The binder covered a helix and the neighbouring strands of a response regulator from Paenibacillus, reaching as far as a second helix. This surface mixed charged side chains with exposed nonpolar ones.

Target sequence: MDTILVVTDDSEIQDVFHAYLRNEGYFVIKVADGLETLNLVKSISFELVILDIQMLRTDSIQACIKIWKMSDTPMVLIKDLSKKT

Starting antibody Fv: VH: DVQLQESGPSLVKPSQTLSLTCSVTGDSIKYKEWSWIRKFPGNRLEYMGYVNLFGITHYNPSLKSRISITRDTSKNQYYLDLNSVTTEDTATYYCANNDLIYWGQGTLVTVSA VL: DIVLTQSPATLSVTPGNSVSLSCRASQSIRVFLHWYQQKSHESPRLLIKYASTLLSGIPSRFSGSGSGTDFTLSINSVETEDFGMYFCQQETPRTYTFGGGTKLEIK

This is the structural model for those sequences.
């Protein structure tokens, strides 16, 4: 079963990706915090990680680096322009 | 914060359609998923189904021929219709968000002649 | 269809003691299991998501463990406000299923 991780603190973006991916038959995990992501990666093999670049704080960058070191999991970076205002 | 409130009749006769409204405040329903759940006497919970942000519905197979979940984004409301009810449909009905974190207070619907 | 079996159906405990509640799935659901508390005359409250992740605001005496088919909710040093119903719930892309519940009551 294919599982996709969506990492963003924007609840509307979380829900858009969640609904779209669930309609395609994926299991979806939503998190707002890169550190929570690391705990989940220890127990779950993700097919894809979608990461909101608007969350680029030090702890989110560190989580991204650790995920890349732990696996070859594909990552997609997204930008939520609504947060610029 | 998101708040949900169920409304509708508390008594429905057998063979009729049970119709409930969930009014949502504190957030728009347009870009989110919304669920209906019921609790039977004896404390058993049953997930009934949801409507997603695309208007696509997914129903519990045990209810598929009788259930309809719809929404009206202009009123920020979504609805439950359950057709051909019997006394076995007596339950407390809840609306809730997609993560089942925000729940309404619940409304008891009794199906009785 | 995935069936969740909760045991025991009723658990009597003296406040201050610790308890464990079981939820078993008819097939592997990996970590896609969540735990809810429902007190009398209240709506259900999410305690734990993804088997072991405690929600913000939930007391640390609650914990969850397990993966696959066997899951446990543990309450360390039960308090009087903890009495009520506890439900496990699984998720798939298209639907959710609840277990039959465990009633936690004062001994």
């Amino acid at each position: 079963m294919d599982t996709i991780l969506v990492v963003t603190d924007d609840s509307e973006i979380q829900d858009v990706f969640h609904a779209y991916l669930r309609n395609e038959g994926y299991f979806v995990i939503k998190v707002a915090d890169g550190l929570e992501t690391l705990n989940l990666v220890k127990s779950i093999s993700f097919e894809l990680v979608i990461l909101d670049i608007q969350m680029l704080r030090t702890d989110s960058i560190q989580a991204c680096i650790k995920i890349w070191k732990m696996s070859d999991t594909p990552m997609v970076l997204i930008k939520d322009l609504s947060k610029k205002t | 914060d998101v708040q949900l409130q169920e409304s509708g009749p508390s008594l429905v006769k057998p063979s009729q359609t049970l119709s409930l409204t969930c009014s949502v405040t504190g957030d728009s329903i347009k870009y989110k998923e919304w669920s209906w759940i019921r609790k039977f006497p004896g404390n058993r919970l049953e997930y009934m189904g949801y409507v997603n942000l695309f208007g696509i519905t997914h129903y519990n197979p045990s209810l598929k021929s009788r259930i309809s979940i719809t929404r009206d984004t202009s009123k920020n409301q979504y609805y439950l219709d359950l057709n051909s009810v019997t006394t076995e449909d007596t339950a407390t009905y809840y609306c809730a968000n997609n993560d089942l974190i925000y729940w309404g207070q619940g409304t008891l619907v009794t199906v009785s002649a | 269809d995935i069936v969740l079996t909760q045991s025991p159906a009723t658990l009597s405990v003296t406040p201050g003691n610790s308890v464990s509640l079981s939820c078993r799935a008819s097939q592997s659901i990996r970590v896609f299991l969540h735990w809810y508390q429902q007190k009398s005359h209240e709506s259900p409250r999410l305690l734990i998501k993804y088997a072991s992740t405690l929600l913000s605001g939930i007391p640390s005496r609650f914990s969850g463990s397990g993966s696959g088919t066997d899951f446990t909710l543990s309450i360390n040093s039960v308090e009087t406000e903890d009495f009520g119903m506890y439900f496990c719930q699984q998720e798939t892309p298209r639907t959710y299923t609840f277990g039959g519940g465990t009633k936690l009551e004062i001994k």

All structures and outcomes were computed, with binding judged from modelled interfaces rather than measured. Numbering is sequential along each chain; binder residues are marked heavy or light, and all others belong to the target. Each step was made from the reference, the best design up to that point.

## Step 1: Heavy 33 and 52

With heavy Glu33 to Leu and heavy Asn52 to Asp, the variant was a far stronger predicted binder and became the reference. The glutamate's salt bridge with Arg22 and hydrogen bond to His18 were lost, but the leucine lay against Asp15 and Ala19, its backbone hydrogen-bonding to Asp15. The aspartate kept a hydrogen bond to Asn23 and added contact with Ala19. Neither change could be credited alone.

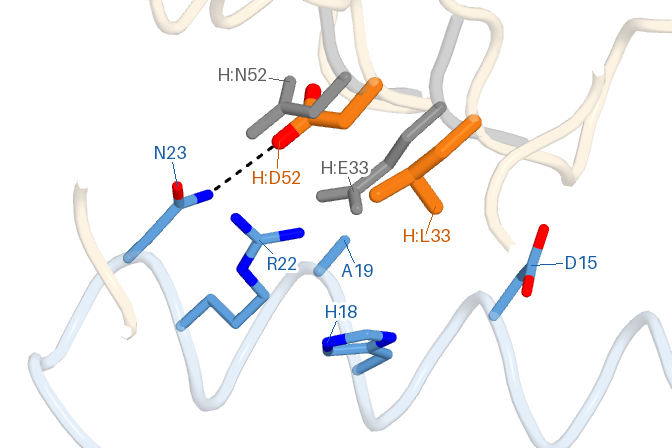
Heavy Glu33 to Leu and Asn52 to Asp, with old side chains gray, new ones orange, and target Asp15, His18, Ala19, Arg22 and Asn23 blue. Dashes in these pictures mark polar contacts in a single prediction; the text goes by what most predictions agree on, which may be fewer bonds.

## Step 2: Heavy 33 and 99

Following heavy Leu33 to Phe and heavy Asp99 to Ala, the Fv was predicted to bind far more weakly, and the reference stood. The complex could not be modelled reliably. Alanine could not have kept the salt bridge with Lys30, and phenylalanine may have crowded the helix.

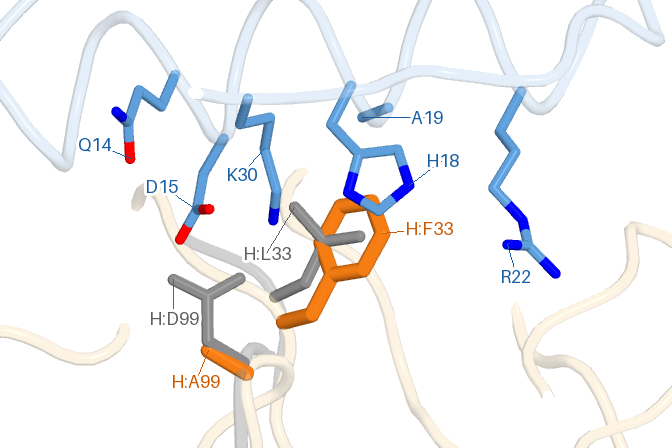
Heavy Leu33 to Phe and Asp99 to Ala, with target Asp15, Ala19 and Lys30.

## Step 3: Heavy 53 and light 53

With heavy Leu53 to Val and light Thr53 to Ile in place, the binder appeared to match the reference in the model, and neither change was kept. The valine touched Asp15 as well as Val16, and the isoleucine met Glu36 and Leu40, where threonine had only grazed Glu36. The added contacts brought no evident benefit.

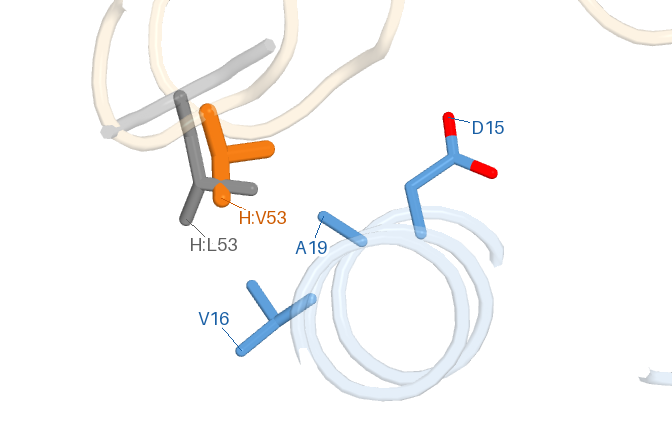
Heavy Leu53 to Val, with target Asp15, Val16 and Ala19.

## Step 4: Heavy 31 and 56

In the variant with heavy Tyr31 to Glu and heavy Ile56 to Thr, predicted binding was weaker, and both were dropped. The tyrosine's packing against Glu12 and the isoleucine's against Asn23 nearly vanished. The new carboxylate may also have been unwelcome near Glu12 and Asp15.

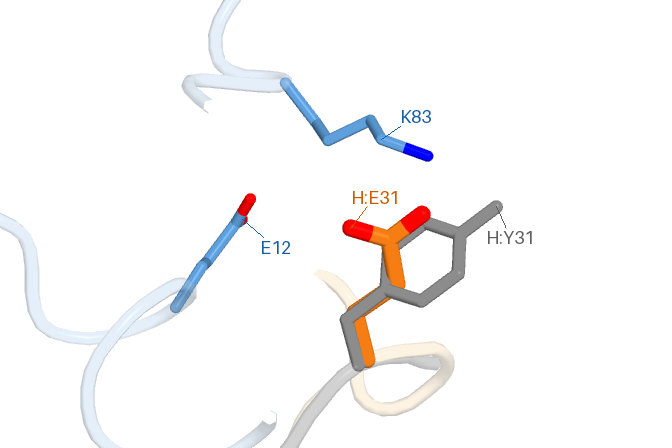
Heavy Tyr31 to Glu, with target Glu12 and Lys83.

## Step 5: Heavy 98 and light 30

When heavy Asn98 to Gly and light Arg30 to Gln were made, computed binding stayed about level, and the reference remained. Hydrogen bonds to His18 and Thr3 and a salt bridge with Asp2 disappeared. The glutamine's contacts with Met1 and Ile44 may have compensated, along with new salt bridges from light Lys49 to Glu36 and light Glu91 to Arg22.

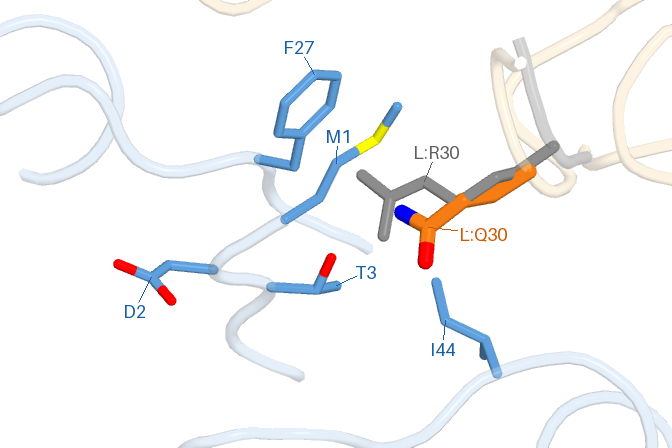
Light Arg30 to Gln, with target Met1, Asp2, Thr3 and Ile44.

## Step 6: Heavy 50 and 53

Heavy Tyr50 to Gln with heavy Leu53 to Ile gave a better predicted binder, which became the reference. The glutamine hydrogen-bonded to Arg22, where tyrosine had only rested, and heavy His58 also settled against that arginine. The isoleucine touched Ala19 in addition to Val16. Either the polar pairing or the wider nonpolar contact could have helped.

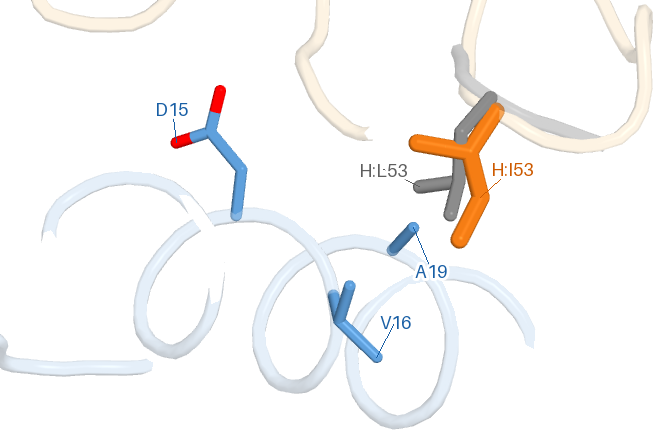
Heavy Leu53 to Ile, with target Asp15, Val16 and Ala19.

## Step 7: Light 32

The light Phe32 to Val variant was a stronger binder in the model and became the reference. Valine kept contact with Phe27 but gave up Ile29. Elsewhere, heavy His58 switched its hydrogen bond from Asn23 to Arg22, heavy Leu33 shifted from Ala19 to His18, and light Arg30 reached Ile44. The smaller side chain perhaps let the whole Fv seat itself better.

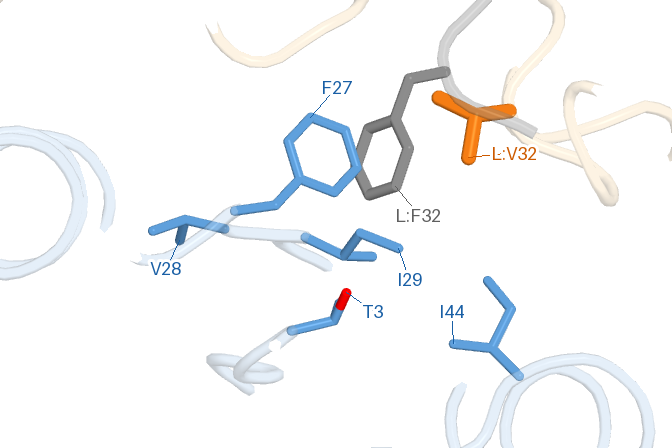
Light Phe32 to Val, with target Phe27, Ile29 and Ile44.

## Step 8: Heavy 31 and light 50

Following heavy Tyr31 to Ile and light Tyr50 to Met, the Fv was expected to bind more weakly, and both were discarded. The isoleucine still met Glu12. The methionine retained Ile29 and Leu40 but lost Val31 and the hydrogen bond to the Lys30 backbone, a plausible source of the decline.

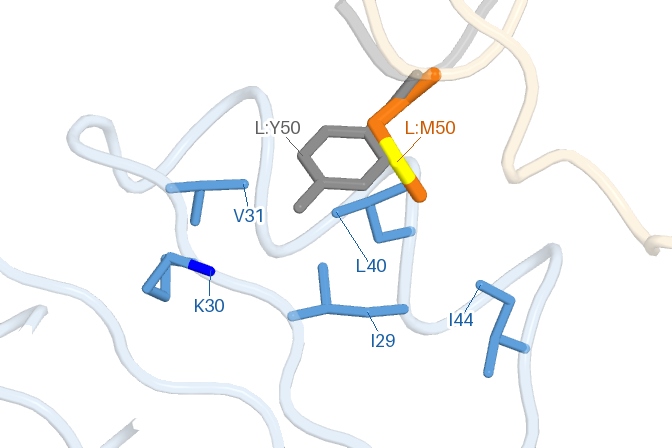
Light Tyr50 to Met, with target Ile29, Lys30, Val31 and Leu40.

## Step 9: Heavy 52 and light 50

With heavy Asp52 to Ile and light Tyr50 to Phe in place, the modelled binder fell far short of the reference and was set aside. The isoleucine and heavy Phe54 both came away from Ala19. Lacking tyrosine's hydroxyl, light Phe50 made no bond to Lys30 and touched only Ile29. Either site could have contributed.

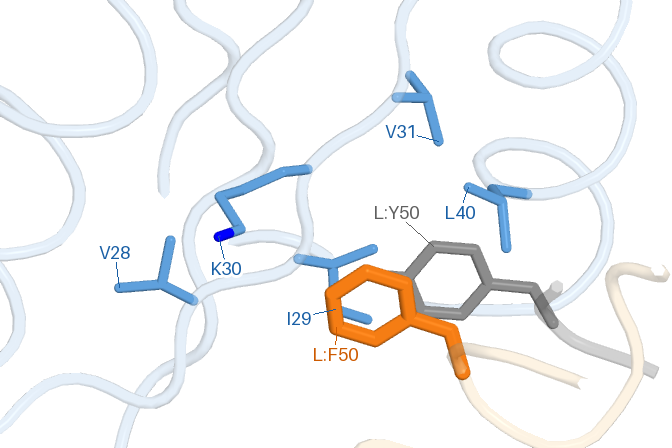
Light Tyr50 to Phe, with target Ile29, Lys30, Val31 and Leu40.

## Step 10: Heavy 54

In the heavy Phe54 to Trp variant, predicted binding was about as strong as in the reference, which was retained. Both side chains lay against Ala19 and Tyr20, suggesting room for a larger aromatic group but no reward for it.

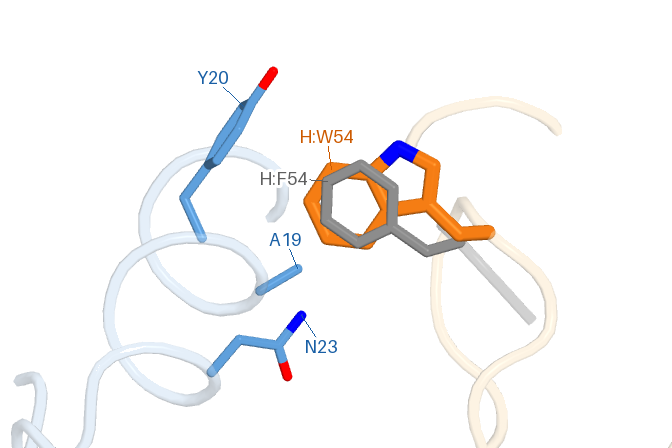
Heavy Phe54 to Trp, with target Ala19, Tyr20 and Asn23.

## Step 11: Heavy 52 and 54

When heavy Asp52 to Asn and heavy Phe54 to Lys were made, computed binding fell sharply, and neither was kept. The asparagine still touched Ala19, but the lysine reached only Tyr20, and heavy Lys32 left Asp15. A charged chain probably suited this nonpolar patch poorly, though the loss of the aspartate's charge may also have mattered.

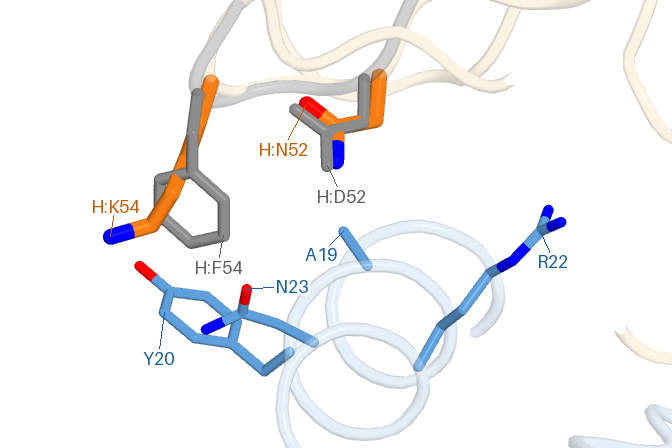
Heavy Phe54 to Lys and Asp52 to Asn, with target Ala19, Tyr20, Arg22 and Asn23.

## Step 12: Light 31 and 91

Light Val31 to Tyr with light Glu91 to His gave a poorer predicted binder, so the reference held. The tyrosine still met Ser43 and Ile44, and the histidine Phe27, so the local contacts offered no explanation. Elsewhere, heavy Asn98 parted from Asp15 and light Arg30 from Ile44.

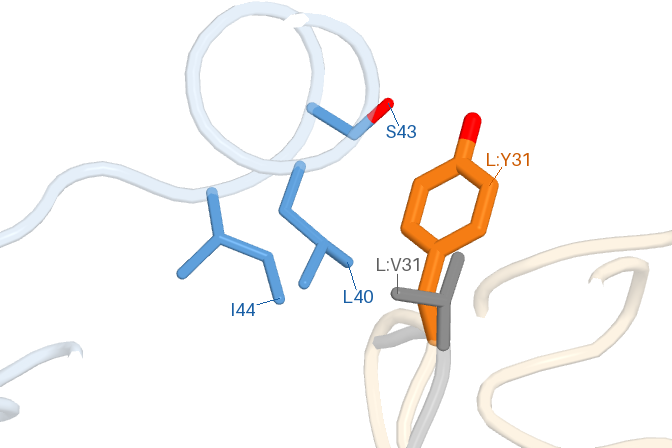
Light Val31 to Tyr, with target Leu40, Ser43 and Ile44.

## Step 13: Heavy 56 and light 50

With heavy Ile56 to Val and light Tyr50 to Gly, the variant was a far weaker predicted binder and was dropped. No dependable placement on the target emerged. The isoleucine had merely brushed Asn23, so removing the extensively engaged tyrosine seemed the likelier cause.

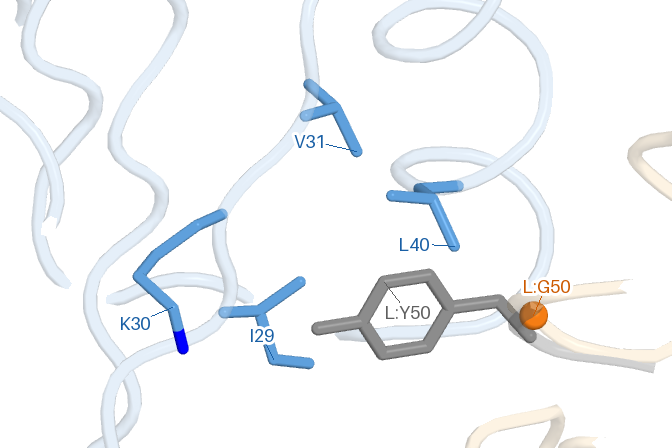
Light Tyr50 to Gly, with the variant laid onto the reference's pose beside target Ile29, Lys30, Val31 and Leu40.

## Step 14: Heavy 52

Following heavy Asp52 to Ser, the Fv was predicted to bind more weakly, and aspartate stayed. Serine made no lasting contact, and heavy Phe54 also lost Ala19, although heavy Leu33 and heavy Ile56 gained it. As step 9 also suggested, the aspartate may have helped position its loop against the helix.

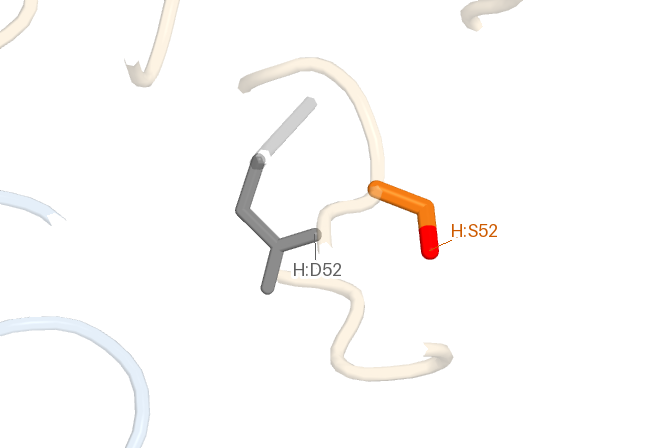
Heavy Asp52 to Ser, with the old binder laid onto the new pose and no target residue near enough to draw.

## Step 15: Light 30 and 50

With light Arg30 to Leu and light Tyr50 to Asp in place, the modelled binder greatly underperformed the reference and was discarded. The leucine lost the hydrogen bond to Thr3, kept Ile44 and added Phe27. The aspartate gave up all the tyrosine's contacts and lay near Glu36, where like charges probably repelled.

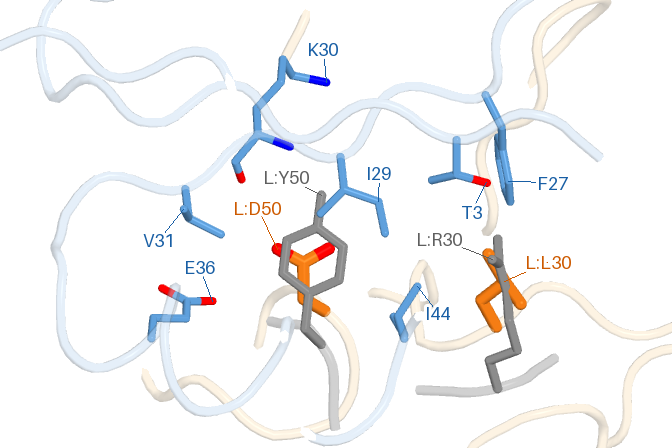
Light Tyr50 to Asp and Arg30 to Leu, with target Thr3, Phe27, Ile29, Lys30, Glu36 and Ile44.

## Step 16: Heavy 98

In the heavy Asn98 to Gly variant, predicted binding was about as strong as before, and the reference stood. Hydrogen bonds to Asp15 and His18 vanished at no apparent cost, perhaps because such polar groups can bond equally well to water.

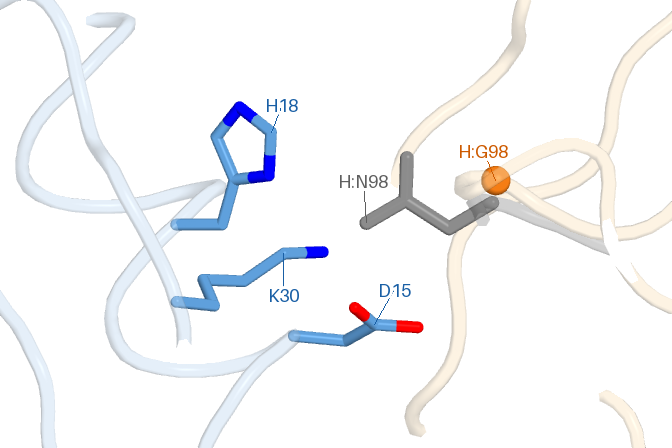
Heavy Asn98 to Gly, with target Asp15, His18 and Lys30.

## What the surface favored

The best design came from step 7 and carried heavy Glu33 to Leu, Tyr50 to Gln, Asn52 to Asp and Leu53 to Ile, plus light Phe32 to Val. It was predicted to bind far better than the start, with moderate confidence in its interface.

Final sequence: VH: DVQLQESGPSLVKPSQTLSLTCSVTGDSIKYKLWSWIRKFPGNRLEYMGQVDIFGITHYNPSLKSRISITRDTSKNQYYLDLNSVTTEDTATYYCANNDLIYWGQGTLVTVSA VL: DIVLTQSPATLSVTPGNSVSLSCRASQSIRVVLHWYQQKSHESPRLLIKYASTLLSGIPSRFSGSGSGTDFTLSINSVETEDFGMYFCQQETPRTYTFGGGTKLEIK

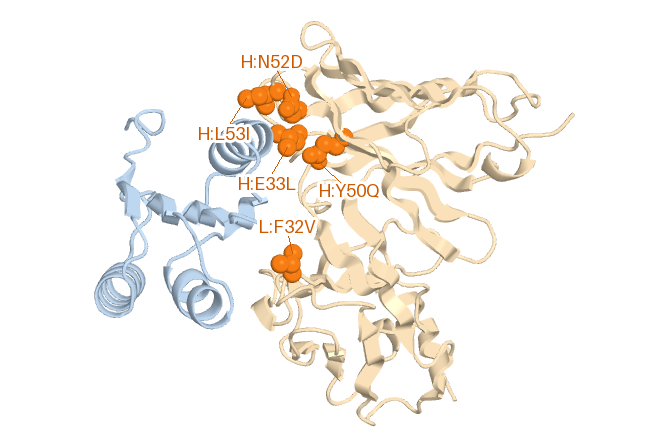
The final complex, with the target pale blue, the binder pale orange, and side chains that differ from the start as orange spheres.

Along the helix, the predictions favored nonpolar side chains: heavy Leu33, heavy Ile53 over Val16 and Ala19, and Phe or Trp at heavy 54 against Tyr20. Beside them they favored Asp over Ser at heavy 52, and retained polar partners for the basic residues, heavy Gln50 for Arg22 and heavy Asp99 for Lys30. On the strands they preferred the smaller Val at light 32 and tyrosine at light 50, which combined nonpolar packing with a hydrogen bond to the target's backbone. The side chain of heavy Asn98 appeared dispensable.

Although these cautions rested on paired changes, the predictions weighed against replacing light Tyr50, placing acids near Glu12 or Glu36, putting lysine at heavy 54, and enlarging heavy 33 while removing the charge at heavy 99.